Nanobody variants against a bacterial four helix bundle protein

The target is a bacterial four helix bundle protein, possibly one domain of a longer chain. The site is a mostly helical surface with small and hydrophobic residues in the middle and charged ones at the edges.

Target sequence: MELVVAVYQATSKFPQNEQYGLTSQLRRAAVSVPANIAEGAARNGSKEFLHFLGIASGSLSELDTLIDLSRQLGYLENTEELNGKIDDVGGLVMGLASSIRRKL

Starting nanobody (VHH): QVQLQESGGGLVQAGGSLRLSCAASGRTDSLLNMGWFRQAPGKEREFVATVIFVLGMEVYADFVKGRFTLSRDNAKNMVYLQMNSLKPEDTAVYYCGAGERVSRRSSSSYEIYWGQGTQVTVSS

Folding the sequences together gives this model.
């Protein structure tokens, strides 16, 4: 299951009073990750790709923090799967950035 | 360990097409992406396209927009690059690359596995 879909599914159980709070913030952060990877790849040049990978990394960090907050508030009980997907994406973003910075 | 084997390269006339294949074997259930880089003589290796499994997306470099298409066969651990409207500038060794996260518990290392490369030569 993809990260963004997993976040949407997990937040579908949140209380209605979070509709414009945590639910919205989590979904925005989750969508921002692939959006910035796609934007960076579509741009001309490695420098631009690296820039957007950095933005994606920031959004991923925000998502990670908000997932942990949601767990502490009791909205999520088991976040292992989400944490694993976040770690996987983080590793990918760092690995792509490292490969691009290297001149091979 | 993951091993990658490219195939499908060759000599083709400008305007022609080739389909590259990359087969992954070994410990493939933890791969995060599989994709393509290329390196022309005297130039740096450059990103071409990748399937990102963990995000369910495909990413393409600008210079291949509309000409190259990724596809995959998850059951066979295969990724394909259909290259259409080839130009002499596409002449390069094409490498399959795939990334694996080595540790589950933290943002630790991301290892990249490379194939041996397959030559694509586009004559004018």
């Amino acid at each position: 299951m993809e990260l963004v879909v997993a976040v949407y599914q997990a937040t579908s159980k949140f209380p209605q009073n979070e509709q414009y709070g945590l639910t919205s913030q989590l979904r925005r952060a989750a969508v921002s990750v692939p959006a910035n990877i796609a934007e960076g790849a579509a741009r001309n040049g490695s420098k631009e790709f690296l820039h957007f990978l950095g933005i994606a990394s920031g959004s991923l960090s925000e998502l990670d923090t908000l997932i942990d907050l949601s767990r502490q508030l009791g909205y999520l009980e088991n976040t292992e799967e989400l944490n694993g997907k976040i770690d996987d994406v983080g590793g990918l973003v760092m690995g792509l950035a490292s490969s691009i910075r290297r001149k091979l | 360990q993951v091993q990658l084997q490219e195939s499908g390269g060759g000599l083709v006339q400008a305007g022609g097409s080739l389909r590259l294949s990359c087969a992954a074997s070994g410990r493939t259930d933890s791969l995060l992406n599989m994709g393509w880089f290329r390196q022309a003589p005297g130039k740096e290796r450059e990103f071409v396209a990748t399937v990102i499994f963990v995000l369910g997306m495909e990413v393409y470099a600008d210079f291949v927009k509309g000409r190259f298409t990724l596809s995959r066969d998850n059951a066979k651990n295969m990724v394909y690059l259909q290259m259409n409207s080839l130009k002499p500038e596409d002449t390069a060794v094409y490498y399959c690359g795939a990334g694996e996260r080595v540790s589950r518990r933290s943002s630790s290392s991301y290892e990249i596995y490379w194939g041996q490369g397959t030559q694509v030569t586009v004559s004018s």

Every structure and binding outcome here comes from computation rather than experiment. Numbering is sequential along each chain, not an antibody scheme. Mutations are always in the binder, and each variant is built on and compared with the running best, initially the starting nanobody.

The first variant is I52D+I112V. In CDR2, I52 packs against target L92, while I112 in CDR3 grazes target G95 and S99. The pair ranks lower and gives no reliable pose. Placing a carboxylate against a leucine is plausibly costly, though neither mutation is tested alone.

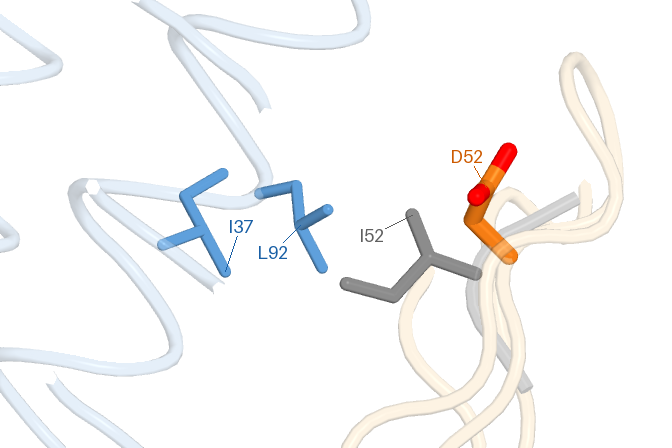
I52D laid onto the earlier pose near target I37 and L92, with the old side chain gray, the new one orange and target residues blue. The close-ups each come from a single predicted structure, whose polar contacts are dashed; the text goes by what most predictions agree on, which may be fewer bonds.

L32F enlarges a CDR1 leucine that rests on target D88. It is expected to be a weaker binder, and its placement is uncertain. A rigid aromatic ring may fit poorly where the leucine lies against the helix.

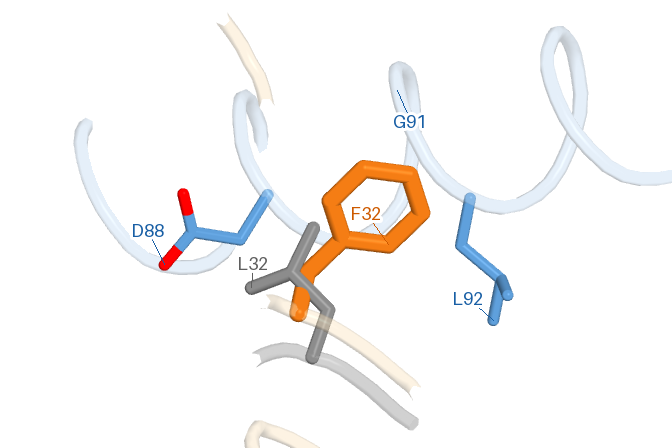
L32F with target D88, G91 and L92.

S106G removes a CDR3 serine side chain that only brushes target D87. The change is predicted to be neutral and is not kept. The glycine makes no lasting contact, suggesting that the serine contributes little.

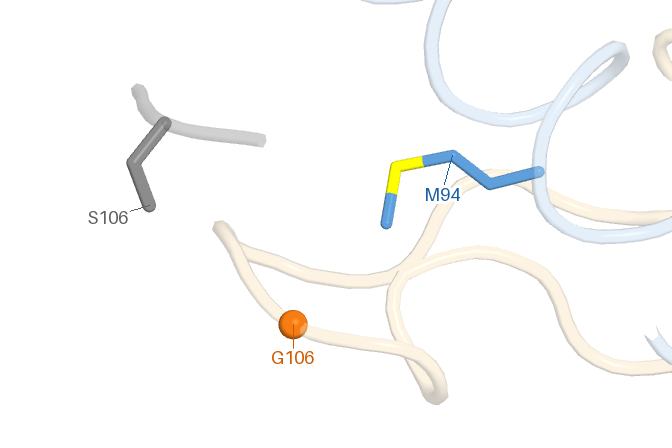
S106G near target M94, with the old binder laid onto the new pose.

L32Q+Y110F alters the leucine on target D88 and a CDR3 tyrosine lying over target G91, L92 and G95. This variant ranks lower, without a dependable pose. Either the added polarity at 32 or the missing hydroxyl at 110 could be responsible.

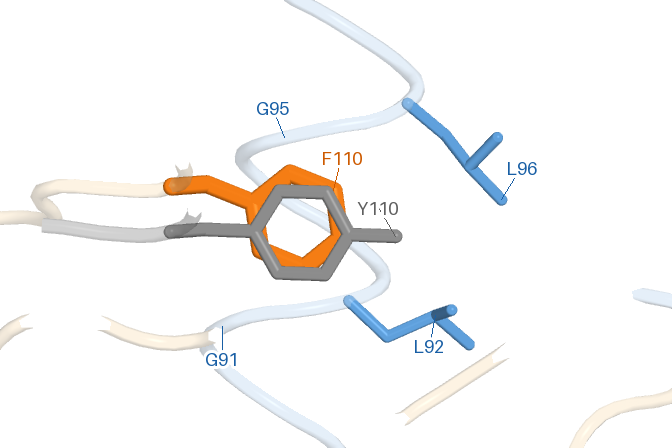
Y110F with target G91, L92, G95 and L96.

V59W replaces a CDR2 valine that sits against target A41. The mutation is predicted to be deleterious, and the complex cannot be modelled with confidence. An alanine lets the binder approach closely, so there may be no room for an indole.

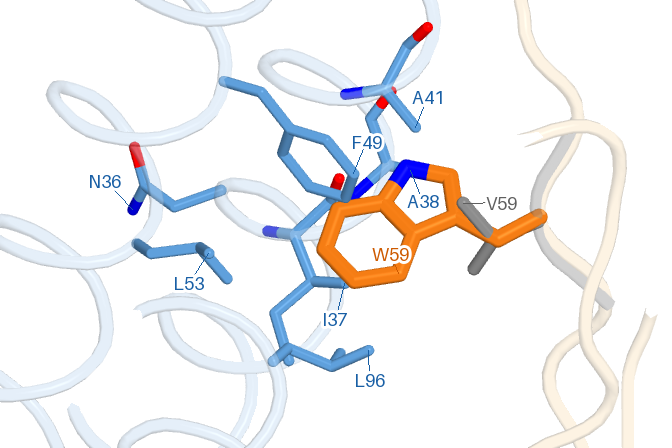
V59W laid onto the earlier pose, near target I37, A38, A41 and F49.

S109N+I112N changes two CDR3 residues: S109 has no regular partner, and I112 lightly touches target G95 and S99. The variant is expected to be a stronger binder and becomes the running best. N109 stays clear of the target, but N112 hydrogen bonds to the G95 backbone and to S99. Binder L32 also gains packing on target G91 and L92, and binder F37 on target S99. The amide at 112 is the likelier cause, since it suits exposed backbone and a serine, but it is not isolated.

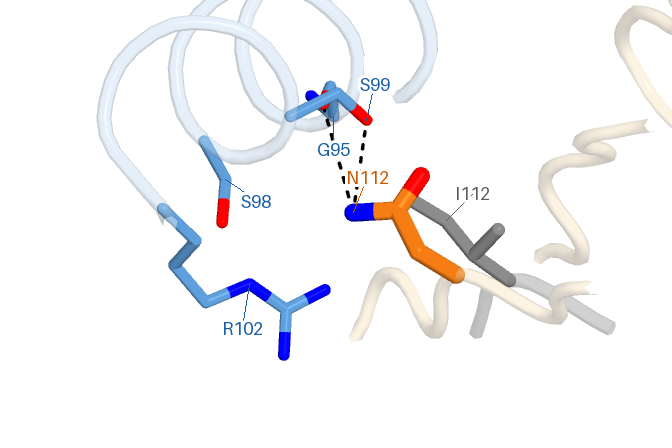
I112N with target G95, S98, S99 and R102.

In L32F+S107R, the leucine being replaced now contacts target D88, G91 and L92, and the CDR3 serine skims target M94. The result ranks far lower, with no trustworthy pose. This agrees with the earlier L32F result, and the long arginine may add crowding of its own.

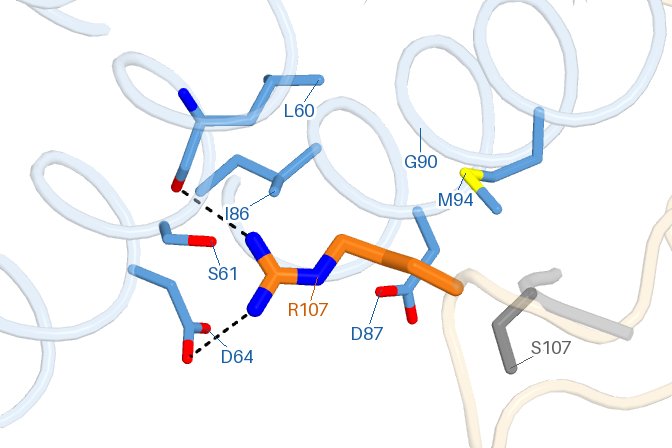
S107R with target residues including D64, D87, G90 and M94.

Y110Q removes the ring covering target G91, L92 and G95. A weaker binder is expected. The glutamine still packs on both glycines and hydrogen bonds to the L92 backbone, but this apparently does not make up for a broad ring lying on a flat patch of helix.

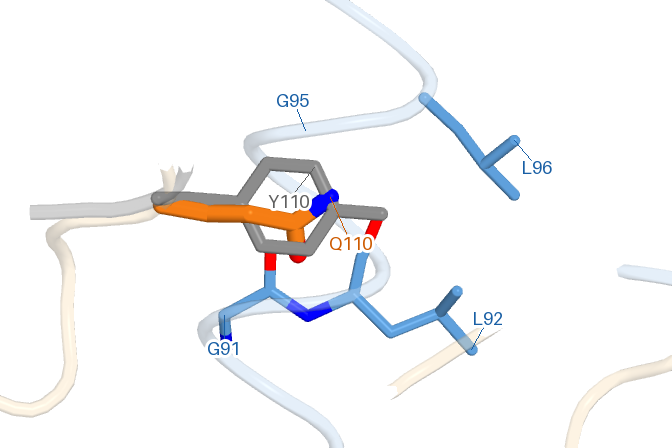
Y110Q with target G91, L92, G95 and L96.

M57G+V59A trims two CDR2 side chains, M57 on target P34 and V59 on target A38 and A41. The pair is predicted to be strongly deleterious, and no clear binding pose emerges. These small target residues probably rely on the binder to supply the nonpolar bulk between the surfaces.

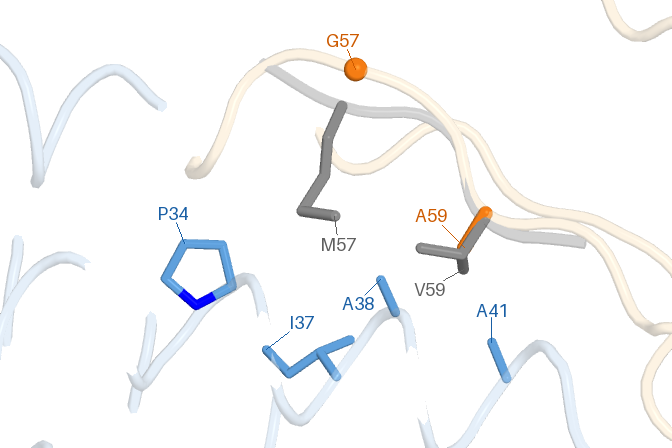
M57G+V59A with target P34, I37, A38 and A41.

G99I adds a side chain at a CDR3 glycine with no steady contact. It ranks much higher and is the new running best. I99 packs on target L92, G95 and L96, likely filling a hydrophobic gap above the glycine and between the leucines. The gain comes despite binder R45 and Y95 losing contact with target L104, and binder L55 with target P34.

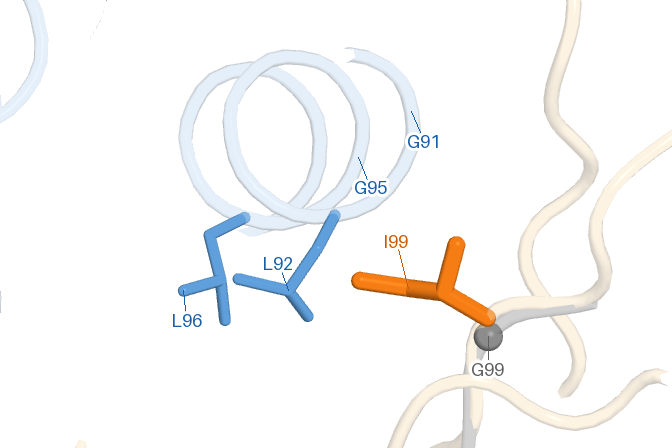
G99I with target G91, L92, G95 and L96.

G56D puts a charge at a CDR2 glycine that has no consistent partner. The ranking is essentially unchanged, so the running best stays. D56 only grazes target M1, probably too peripheral a contact to matter.

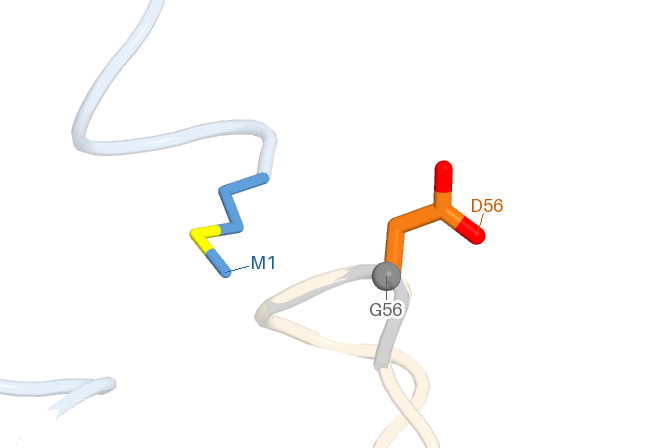
G56D with target M1.

L55Q+N109K replaces a CDR2 leucine on target V89 and a CDR3 asparagine that stands clear of the target. This is expected to be a much weaker binder. Q55 still packs on V89 and forms a backbone-to-backbone hydrogen bond with target M1, while K109 finds no partner. A polar amide in hydrophobic surroundings is a plausible cause, though an indirect effect of the lysine cannot be excluded.

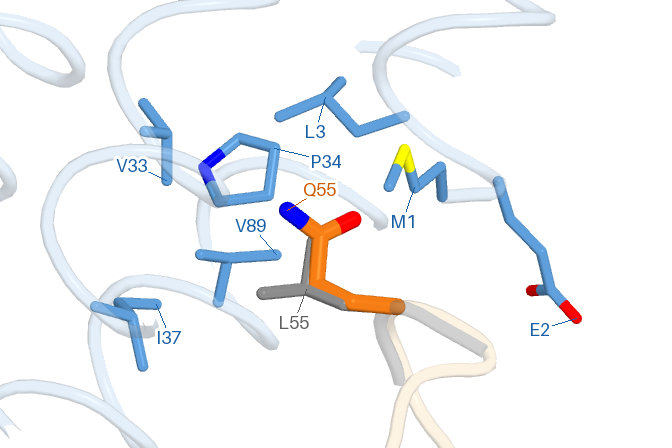
L55Q with target residues including M1, L3, P34, I37 and V89.

G56D+S106N changes two residues that lack stable contacts. The combination is predicted to be neutral and is set aside. D56 again brushes target M1, and N106 makes no lasting contact. Binder S107 gains a backbone-to-backbone hydrogen bond with target G91 as binder Y110 loses its packing there, changes that may offset each other.

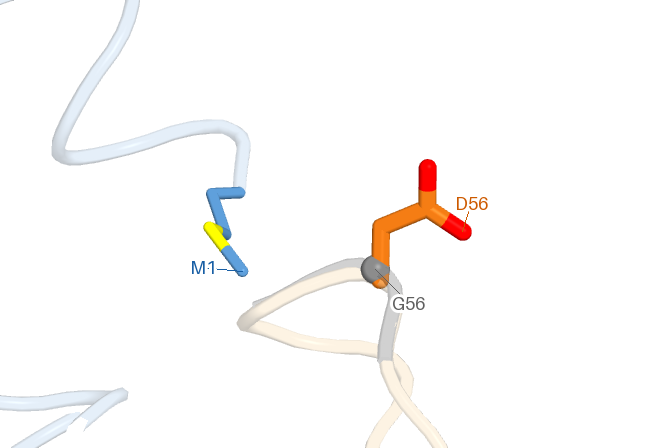
G56D, from the G56D+S106N variant, with target M1.

S30N+E100Q alters a CDR1 serine and a CDR3 glutamate, neither in steady contact with the target. The variant ranks higher and takes over as the running best. The new residues make no steady contact either, but binder R45 and Y95 regain target L104. Binder Y110 leaves target M94, G95 and S98 and hydrogen bonds to the D87 backbone. Removing a negative charge might help near target D87 and D88, but the mutated residues' own contacts do not explain the gain.

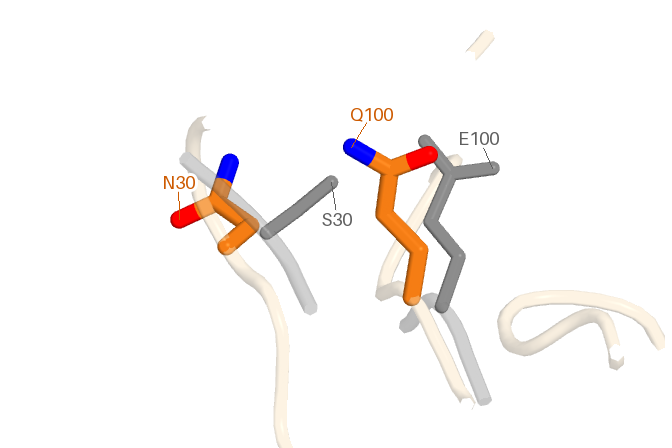
S30N+E100Q, with no target residue close enough to be drawn.

L55F+G56R changes the leucine now on target P34 and V89, along with its contact-free neighbor. It ranks about level and is not carried forward. F55 spreads over target V33, P34, I37, V89 and L92, while R56 engages nothing. Binder E44 and M57 pick up target K103 and A38, respectively, and binder D62 loses target A42. The ring appears to fit, but wider packing brings no net predicted benefit in this pair.

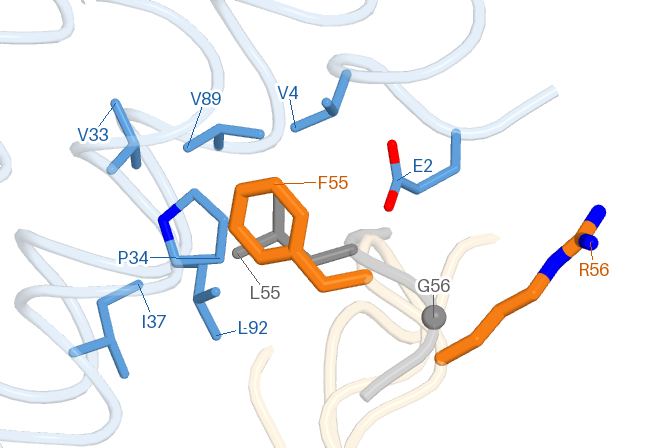
L55F+G56R with target residues including V33, P34, I37, V89 and L92.

L55W+N112Y brings large aromatics to the leucine on target P34 and V89 and to the asparagine bonded to target G95 and S99. The pair is predicted to be highly deleterious, and the pose is left unresolved. Tyrosine is unlikely to reproduce the short amide's hydrogen bonds, and tryptophan may exceed the space at 55.

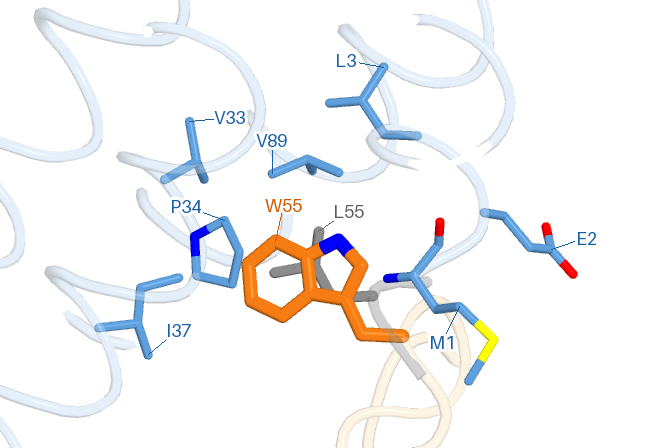
L55W with target residues including L3, V33, P34, I37 and V89.

R104K+Y110R changes a CDR3 arginine that forms a salt bridge with target D88, plus the tyrosine. Y110 at this point packs on target D88 and G91 and hydrogen bonds to D88 and the backbone of D87 and D88. The variant is expected to be a weaker binder. K104 holds no steady contact, R110 lies along target G91, M94 and G95, and binder N112 loses its packing on G95. Giving up these polar links to the acidic patch likely outweighs the added positive charge.

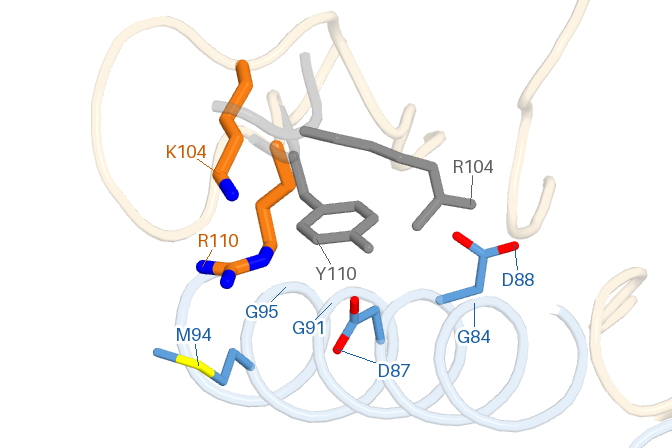
R104K+Y110R with target residues including D87, D88, G91, M94 and G95.

The best design overall carries S30N+G99I+E100Q+S109N+I112N. It ranks far higher than the starting nanobody, and its interface is predicted with confidence.

Final sequence: QVQLQESGGGLVQAGGSLRLSCAASGRTDNLLNMGWFRQAPGKEREFVATVIFVLGMEVYADFVKGRFTLSRDNAKNMVYLQMNSLKPEDTAVYYCGAIQRVSRRSSSNYENYWGQGTQVTVSS

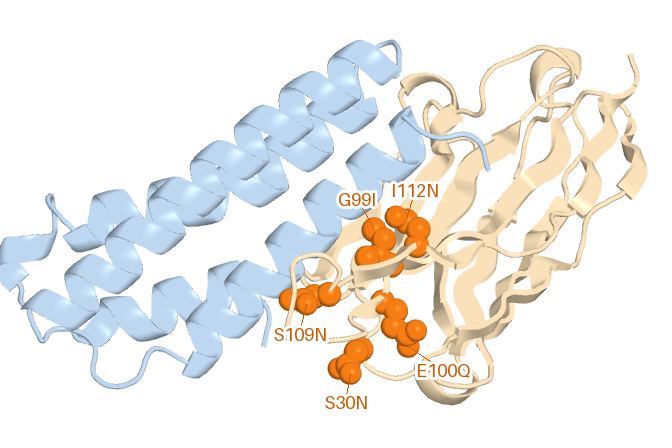
The final complex, with the target pale blue, the binder pale orange and the side chains that differ from the start as orange spheres.

The predictions favor a binder that covers the target helix from D87 to S99 with hydrophobic side chains in the middle and polar ones at either end. Binder I99, the one beneficial mutation tested alone, packs on target L92, G95 and L96, with binder L32 and I52 also meeting L92. At the acidic end, binder R101 and R104 form salt bridges with target D88, and Y110 supplies both a ring and hydrogen bonds. At the other end, asparagine at binder 112 suits target S99 and the G95 backbone.

Alongside, target P34, A38, A41 and V89 favor medium-sized nonpolar residues in CDR2: L55 (phenylalanine appears tolerated), M57 and V59. Framework F37, R45, F47, Y95 and W114 extend the modelled interface over target F49 and the chain's end, though none is varied here. Binder positions 56 and 106 look permissive.

The predictions disfavor phenylalanine at binder 32, tryptophan at 59 and glutamine at 110. On evidence from paired mutations only, they also argue against polar residues at 32, 52 or 55, shrinking 57 and 59 together, the bulky L55W+N112Y combination, and giving up the links to target D88.